# Substitutions in a minibinder against a bacterial acyl-CoA thioesterase

Target, a bacterial acyl-CoA thioesterase: MHEKEIEIRWRDVDSYLHVNNAVYATYLEEGREEWLGQTLGDAGSTWDYVLARVAIDFRRELRLEDEAVVVSCRLERIGNSSLTLEEQIRTRSGELAAEAEAVLVARDASSGRSRPLNERERETFERAL

Starting binder: GSLTYTITLTNDDGYTLTIELHIDPDLAASFSLQSAKDLVEIFKERTGIDGFKDLRIEREEDE

Modelled complex:
Amino acid sequence: MHEKEIEIRWRDVDSYLHVNNAVYATYLEEGREEWLGQTLGDAGSTWDYVLARVAIDFRRELRLEDEAVVVSCRLERIGNSSLTLEEQIRTRSGELAAEAEAVLVARDASSGRSRPLNERERETFERAL
Amino acid sequence: GSLTYTITLTNDDGYTLTIELHIDPDLAASFSLQSAKDLVEIFKERTGIDGFKDLRIEREEDE
Repeated sequence: MHEKEIEIRWRDVDSYLHVNNAVYATYLEEGREEWLGQTLGDAGSTWDYVLARVAIDFRRELRLEDEAVVVSCRLERIGNSSLTLEEQIRTRSGELAAEAEAVLVARDASSGRSRPLNERERETFERAL
Repeated sequence: GSLTYTITLTNDDGYTLTIELHIDPDLAASFSLQSAKDLVEIFKERTGIDGFKDLRIEREEDE
């Protein structure tokens, strides 16, 4: 399971020092992008994958005093053209702030349409399960 | 009660992005339609797809 610690910044919070709800999506994306890039390595390009679906459960308010979050990303399932990811945002003390399921779809760069994972991609992602 | 937003964006080429937001009751009062719209903009950026013109947002609040 991939984990990334992200500092909660003054720009992330409102006047009550609560993290703006939209910023949760930014934290999730940063974790997802880092996971994807590290997992792919030189086997492919992160630009070949697009977000097709995301479901987020908001469980707990985050505040500036929490200082940082830990975003986790785990590959749950490999489809013909898709990757399903399980993601979480936790405080440093382990309190669950949000959890998400994201679906990425491989895209043919020339046509912009979805495509099956090639053999190298499939082998690479299978090692990440 | 708990709050759900179900969001669908479609561009002219038929690409669809689906977003579901499920907000626990304690957070529902601070989660606005603008919050949902702001989240949509962040996820649109990750797709790299332009031309989203059909934005549908459904809001449901339980109890």

All structures and effects on binding reported here were computed, and none was measured experimentally.

## The paired strand and the helical face

Variant 1 carried the binder substitutions L17->V and T18->S, and its predicted binding was essentially unchanged from the starting design, which remained the reference. Both positions lay in the binder's second strand, which paired with a target strand. L17 had contacted target L51 and A52, whereas the shorter valine reached only A52. S18 kept the backbone hydrogen bonds to target A52 and V54, which do not require a particular side chain. Binder Y15 also lost contact with target V50, and binder L27 with target E61, at no evident net cost.

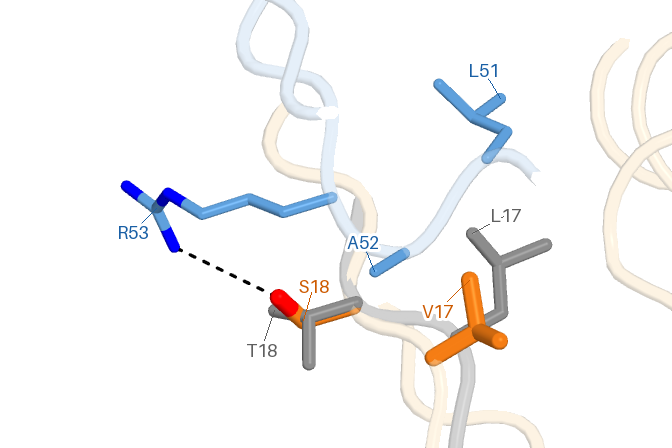
L17->V and T18->S beside target L51, A52 and R53, with old side chains in gray, new ones in orange and target residues in blue. Here and below, any dashes link polar atoms that lie close in one sampled model; the text goes by what most predictions agree on, which may be fewer bonds.

Variant 2 combined E20->I, F31->Y and L39->K and was predicted to be severely damaging. In the reference, strand residue E20 lay against target A55, loop residue F31 against target N21 and F58, and L39, in the second helix, against target A22 and A25. The variant could not be placed reliably on the target, so its contacts offered no explanation. A charged lysine facing the alanines was one plausible liability.

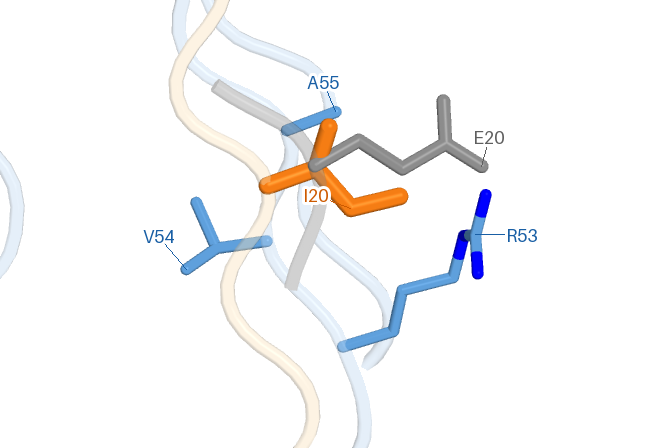
E20->I with target R53, V54 and A55.

In variant 3, E20->D and D24->S were predicted to be neutral, and neither was retained. D20 preserved the backbone pairing with target V54 and I56 and formed a salt bridge with target R53. In the loop after the strand, S24 exchanged the aspartate's salt bridge to target R59 for hydrogen bonds to the backbone of target F58 and R59. The gains and losses may have balanced.

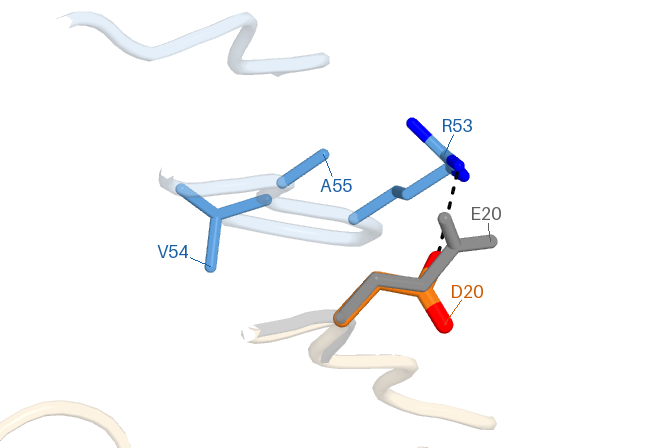
E20->D near target R53, V54 and A55.

Predicted binding improved in variant 4, with D24->P and R46->H, and this design became the reference. P24 rested against target F58, giving up the backbone hydrogen bond to that residue and the salt bridge to target R59. In the second helix, H46 replaced the arginine's salt bridge to target E33 with hydrogen bonds to target E29 and E33. Proline may have stiffened the loop, or the compact histidine may have fitted the target helix better, but the effects were not separated.

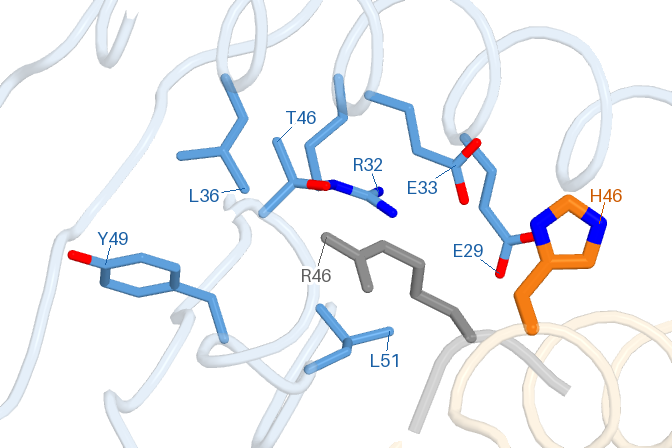
R46->H with target residues including E29, R32 and E33.

Variant 5, bearing L17->F and E20->S, was predicted to bind more weakly and was discarded. F17 kept the leucine's contacts with target L51 and A52 and extended to target R53 and V54, while S20 maintained the backbone pairing and the contact with target A55. These contacts did not explain the decline, although an awkwardly fitting ring or the loss of negative charge near target R53 could have contributed.

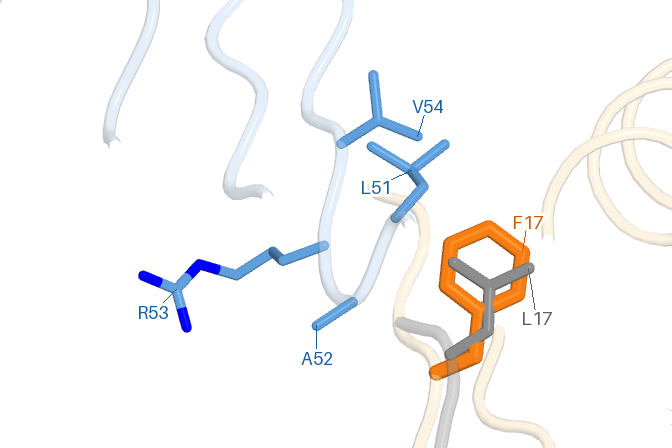
L17->F alongside target L51, A52, R53 and V54.

Variant 6 introduced E20->D, L39->E and F43->M and scored far below the reference. D20 again formed a salt bridge with target R53 and had been tolerated in variant 3, making the helix substitutions the likelier causes. E39 hydrogen-bonded to the backbone of target A22 but lost target A25. F43 had spanned target A25, E29, L51, V54 and I56, of which methionine retained only A25 and V54. Adding a charge and removing a ring probably disrupted the largely nonpolar packing between the target's helix and strand.

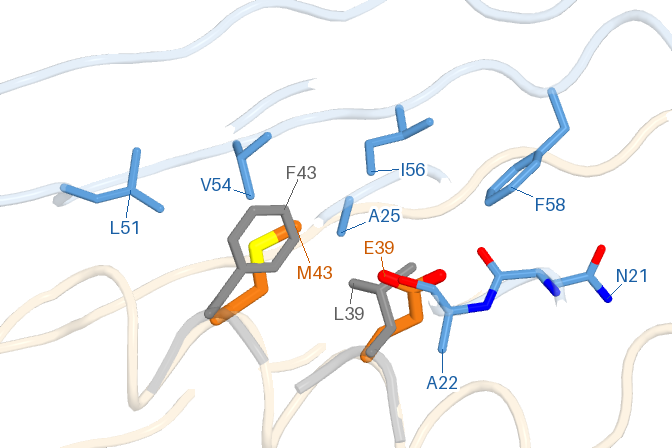
L39->E and F43->M amid target N21, A22, A25, L51, V54, I56 and F58.

## The second helix and its flanking loops

The substitutions of variant 7, T18->I, I42->V and G48->A, were together predicted to be beneficial, and all were carried into the new reference. I18 made the same backbone hydrogen bonds as threonine. V42, in the second helix, kept target A22 and A25 and added target T26. In the following loop, A48 met target W47, where glycine had made no lasting contact, and elsewhere binder S35 gained a hydrogen bond to target N21. The helix may have settled more closely against the target, though no single substitution could be credited.

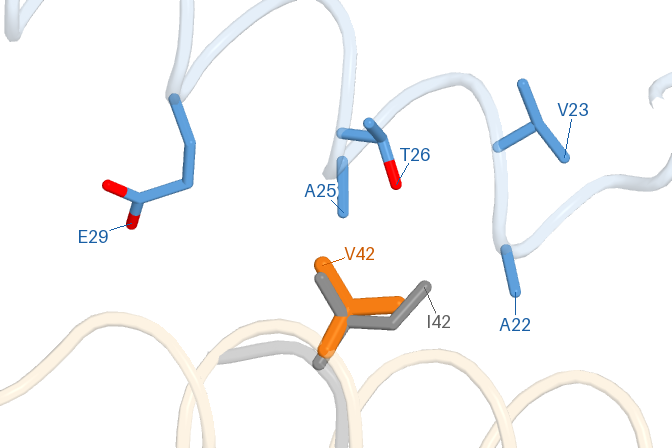
I42->V facing target A22, V23, A25, T26 and E29.

With E20->L, F31->I and D38->G, variant 8 showed greatly reduced predicted binding. In the current reference E20 formed a salt bridge with target R53, which leucine could not make. I31 still contacted target N21 and F58, and position 38 only grazed target A22 before and after. Binder S35 lost its hydrogen bond to target N21, while binder S30 gained one to target E61. The lost charge, the missing aromatic ring and a flexible glycine within the helix were all possible causes.

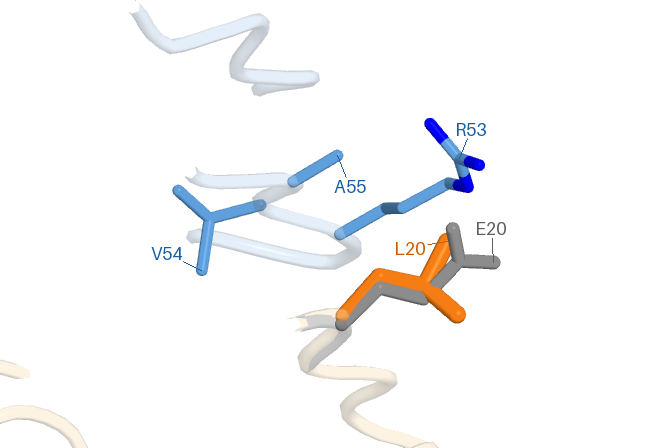
E20->L next to target R53, V54 and A55.

Variant 9 comprised S2->G, L39->I and D50->M, which were predicted to be tolerated but were not adopted. Loop positions 2 and 50 had no persistent contact with the target in either design. I39 preserved the contacts with target A22 and A25 and also reached target N21. Set against the variants with lysine or glutamate here, this suggested that nonpolar character mattered more than exact shape at position 39.

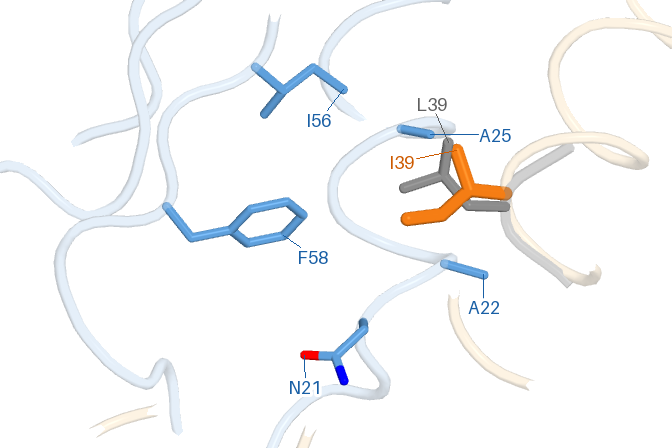
L39->I with target N21, A22, A25, I56 and F58.

Variant 10 paired D50->M with G51->T and was predicted to be deleterious. M50 now lay against target V50 and binder I49 gained target W47, while position 51 stayed out of steady contact, so the contacts did not account for the result. Because D50->M had been tolerated in variant 9, G51->T was the more likely cause. Glycine can adopt loop conformations that are unfavorable for a β-branched threonine.

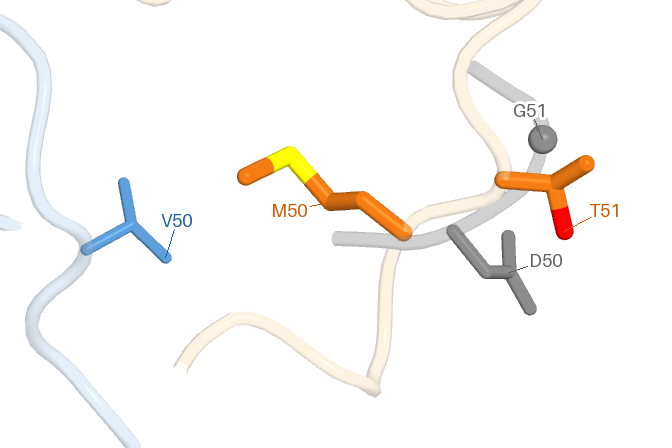
D50->M and G51->T near target V50.

Variant 11, with T16->E and F43->L, scored below the reference. Strand position 16 made only marginal contact with target A52 as either residue. L43 held target A25 and V54 but lost target E29, L51 and I56, as methionine had. Hydrogen bonds from binder Y15 to the backbone of target L51 and from binder S35 to target N21 also disappeared. New contacts from binder Y15 to target G112 and binder L39 to target I56 apparently did not compensate, consistent with leucine underfilling the space occupied by the ring.

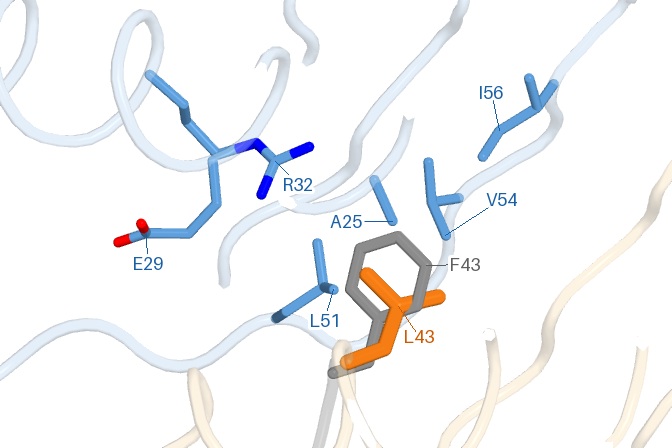
F43->L among target A25, E29, R32, L51, V54 and I56.

## Side chains along the strand and around the rim

Variant 12 contained L17->E, F31->T and H46->F and was predicted to bind much more weakly. E17 lost target A52 and placed a charge beside the nonpolar target L51. T31 hydrogen-bonded to target N21 but no longer reached target F58, and binder S30 and S35 lost their hydrogen bonds to target N21. F46 added target T26 to the histidine's contact with target E29. Polar residues at the formerly hydrophobic positions 17 and 31 offered a reasonable, though unproven, explanation.

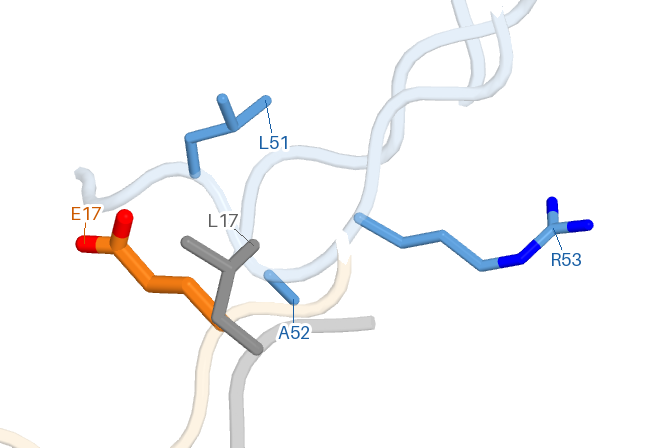
L17->E beside target L51, A52 and R53.

Predicted binding was about the same in variant 13, carrying T47->N and D50->M, and the reference was kept. Loop position 47 remained peripheral, brushing target V50 as threonine and target E29 and L51 as asparagine. M50 took up contact with target V50 as binder I49 shifted from that residue to target W47, which suggested a rearrangement with little net gain.

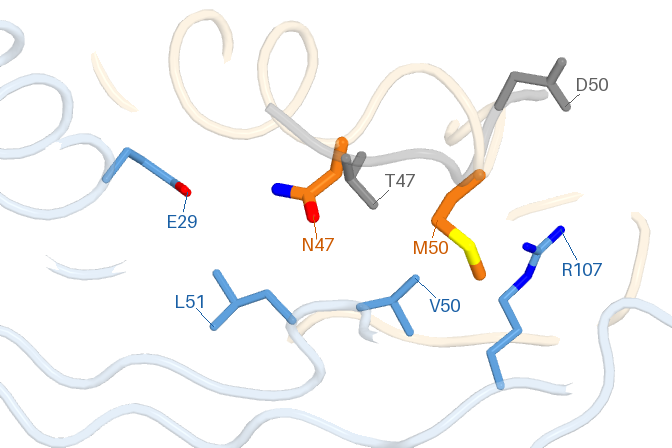
T47->N and D50->M with target E29, V50, L51 and R107.

In variant 14, I18->T, I19->V and I49->D reduced predicted binding. The reversion at position 18 preserved the backbone pairing, and V19 still touched target V54, albeit with a smaller side chain. D49 lost the isoleucine's contact with target V50. A carboxylate is a poor partner for valine, so this was the most visible liability, although the strand substitutions could also have contributed.

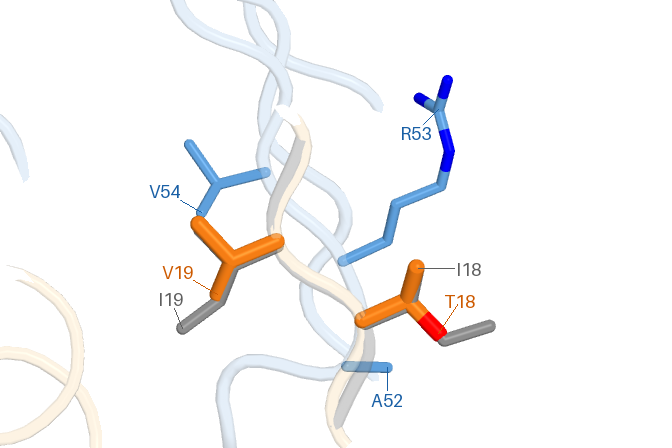
I18->T and I19->V along target A52, R53 and V54.

Variant 15 brought together F31->A, D38->H and F43->Y, a combination predicted to be damaging. A31 lost target F58 and scarcely reached target N21, and the hydrogen bonds from binder S30 and S35 to that asparagine again disappeared. H38 stayed at the fringe of target A22. Y43 kept most of the phenylalanine's contacts but not target I56. Binder I23 gained contact with target F58, yet a gap at position 31 or a hydroxyl in the nonpolar surroundings of position 43 may have outweighed this.

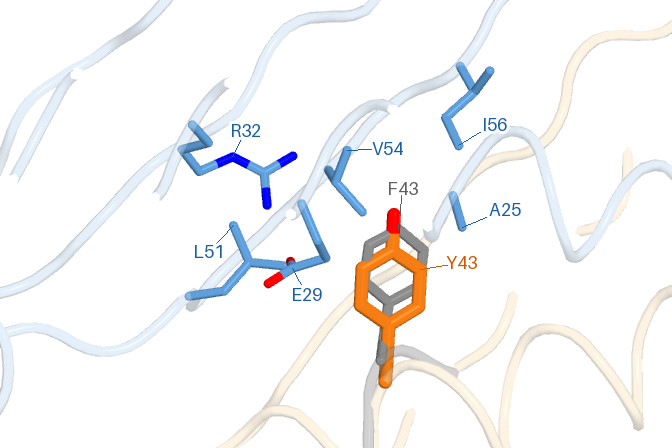
F43->Y among target A25, E29, R32, L51, V54 and I56.

Variant 16, with L17->A and E20->R, scored below the reference. A17 was left with only slight contact to target L51 and A52. R20 maintained the backbone pairing but lost the salt bridge, placing a positive charge near target R53. Binder L27 also lost target R59 and E61, and binder F43 lost target A25. Both diminished packing and charge repulsion were plausible causes.

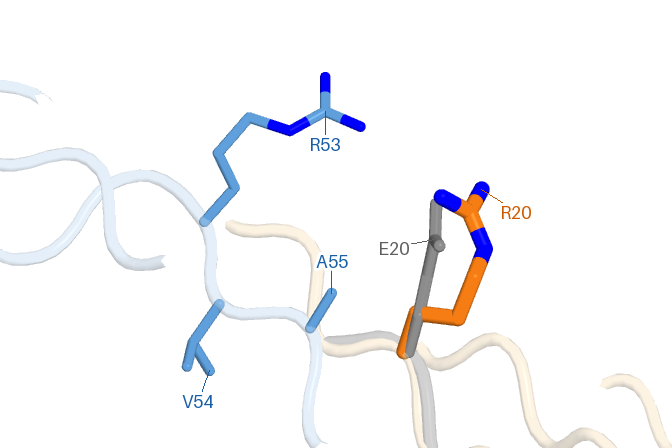
E20->R with target R53, V54 and A55.

## The interface as a whole

The best design overall was variant 7, which carried D24->P, R46->H, T18->I, I42->V and G48->A and was predicted to bind more tightly than the starting design, with a confidently modelled interface.

Final binder: GSLTYTITLTNDDGYTLIIELHIPPDLAASFSLQSAKDLVEVFKEHTAIDGFKDLRIEREEDE

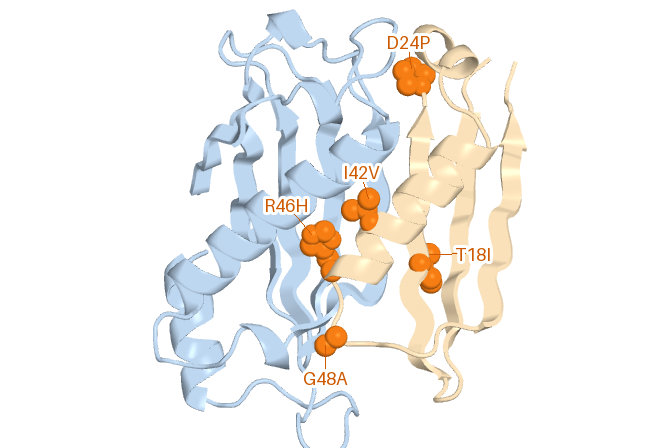
The final complex, with the target in pale blue, the binder in pale orange and side chains that differ from the start as orange spheres.

The predictions favored a binder strand whose positions 18, 20 and 22 paired through the backbone with target A52, V54, I56 and F58, while Y15, L17, I19 and L21 covered the nonpolar side chains of that target strand. Leucine or valine suited position 17, and an acidic residue suited position 20, near target R53. Beyond the strand, they favored phenylalanine at binder position 31 against target N21 and F58, leucine or isoleucine at 39 against target A22 and A25, and phenylalanine at 43 between the target's helix and strand. Binder P24 with H46, and I18 with V42 and A48, were advantageous as groups, and nonpolar A48 and I49 covered target W47 and V50.

The predictions disfavored designs with charged residues at binder positions 17, 39 or 49, alanine or phenylalanine at 17, a nonacidic residue at 20, or any tested replacement of F31, F43 or G51. Because every variant combined substitutions, these preferences for individual positions remained inferences.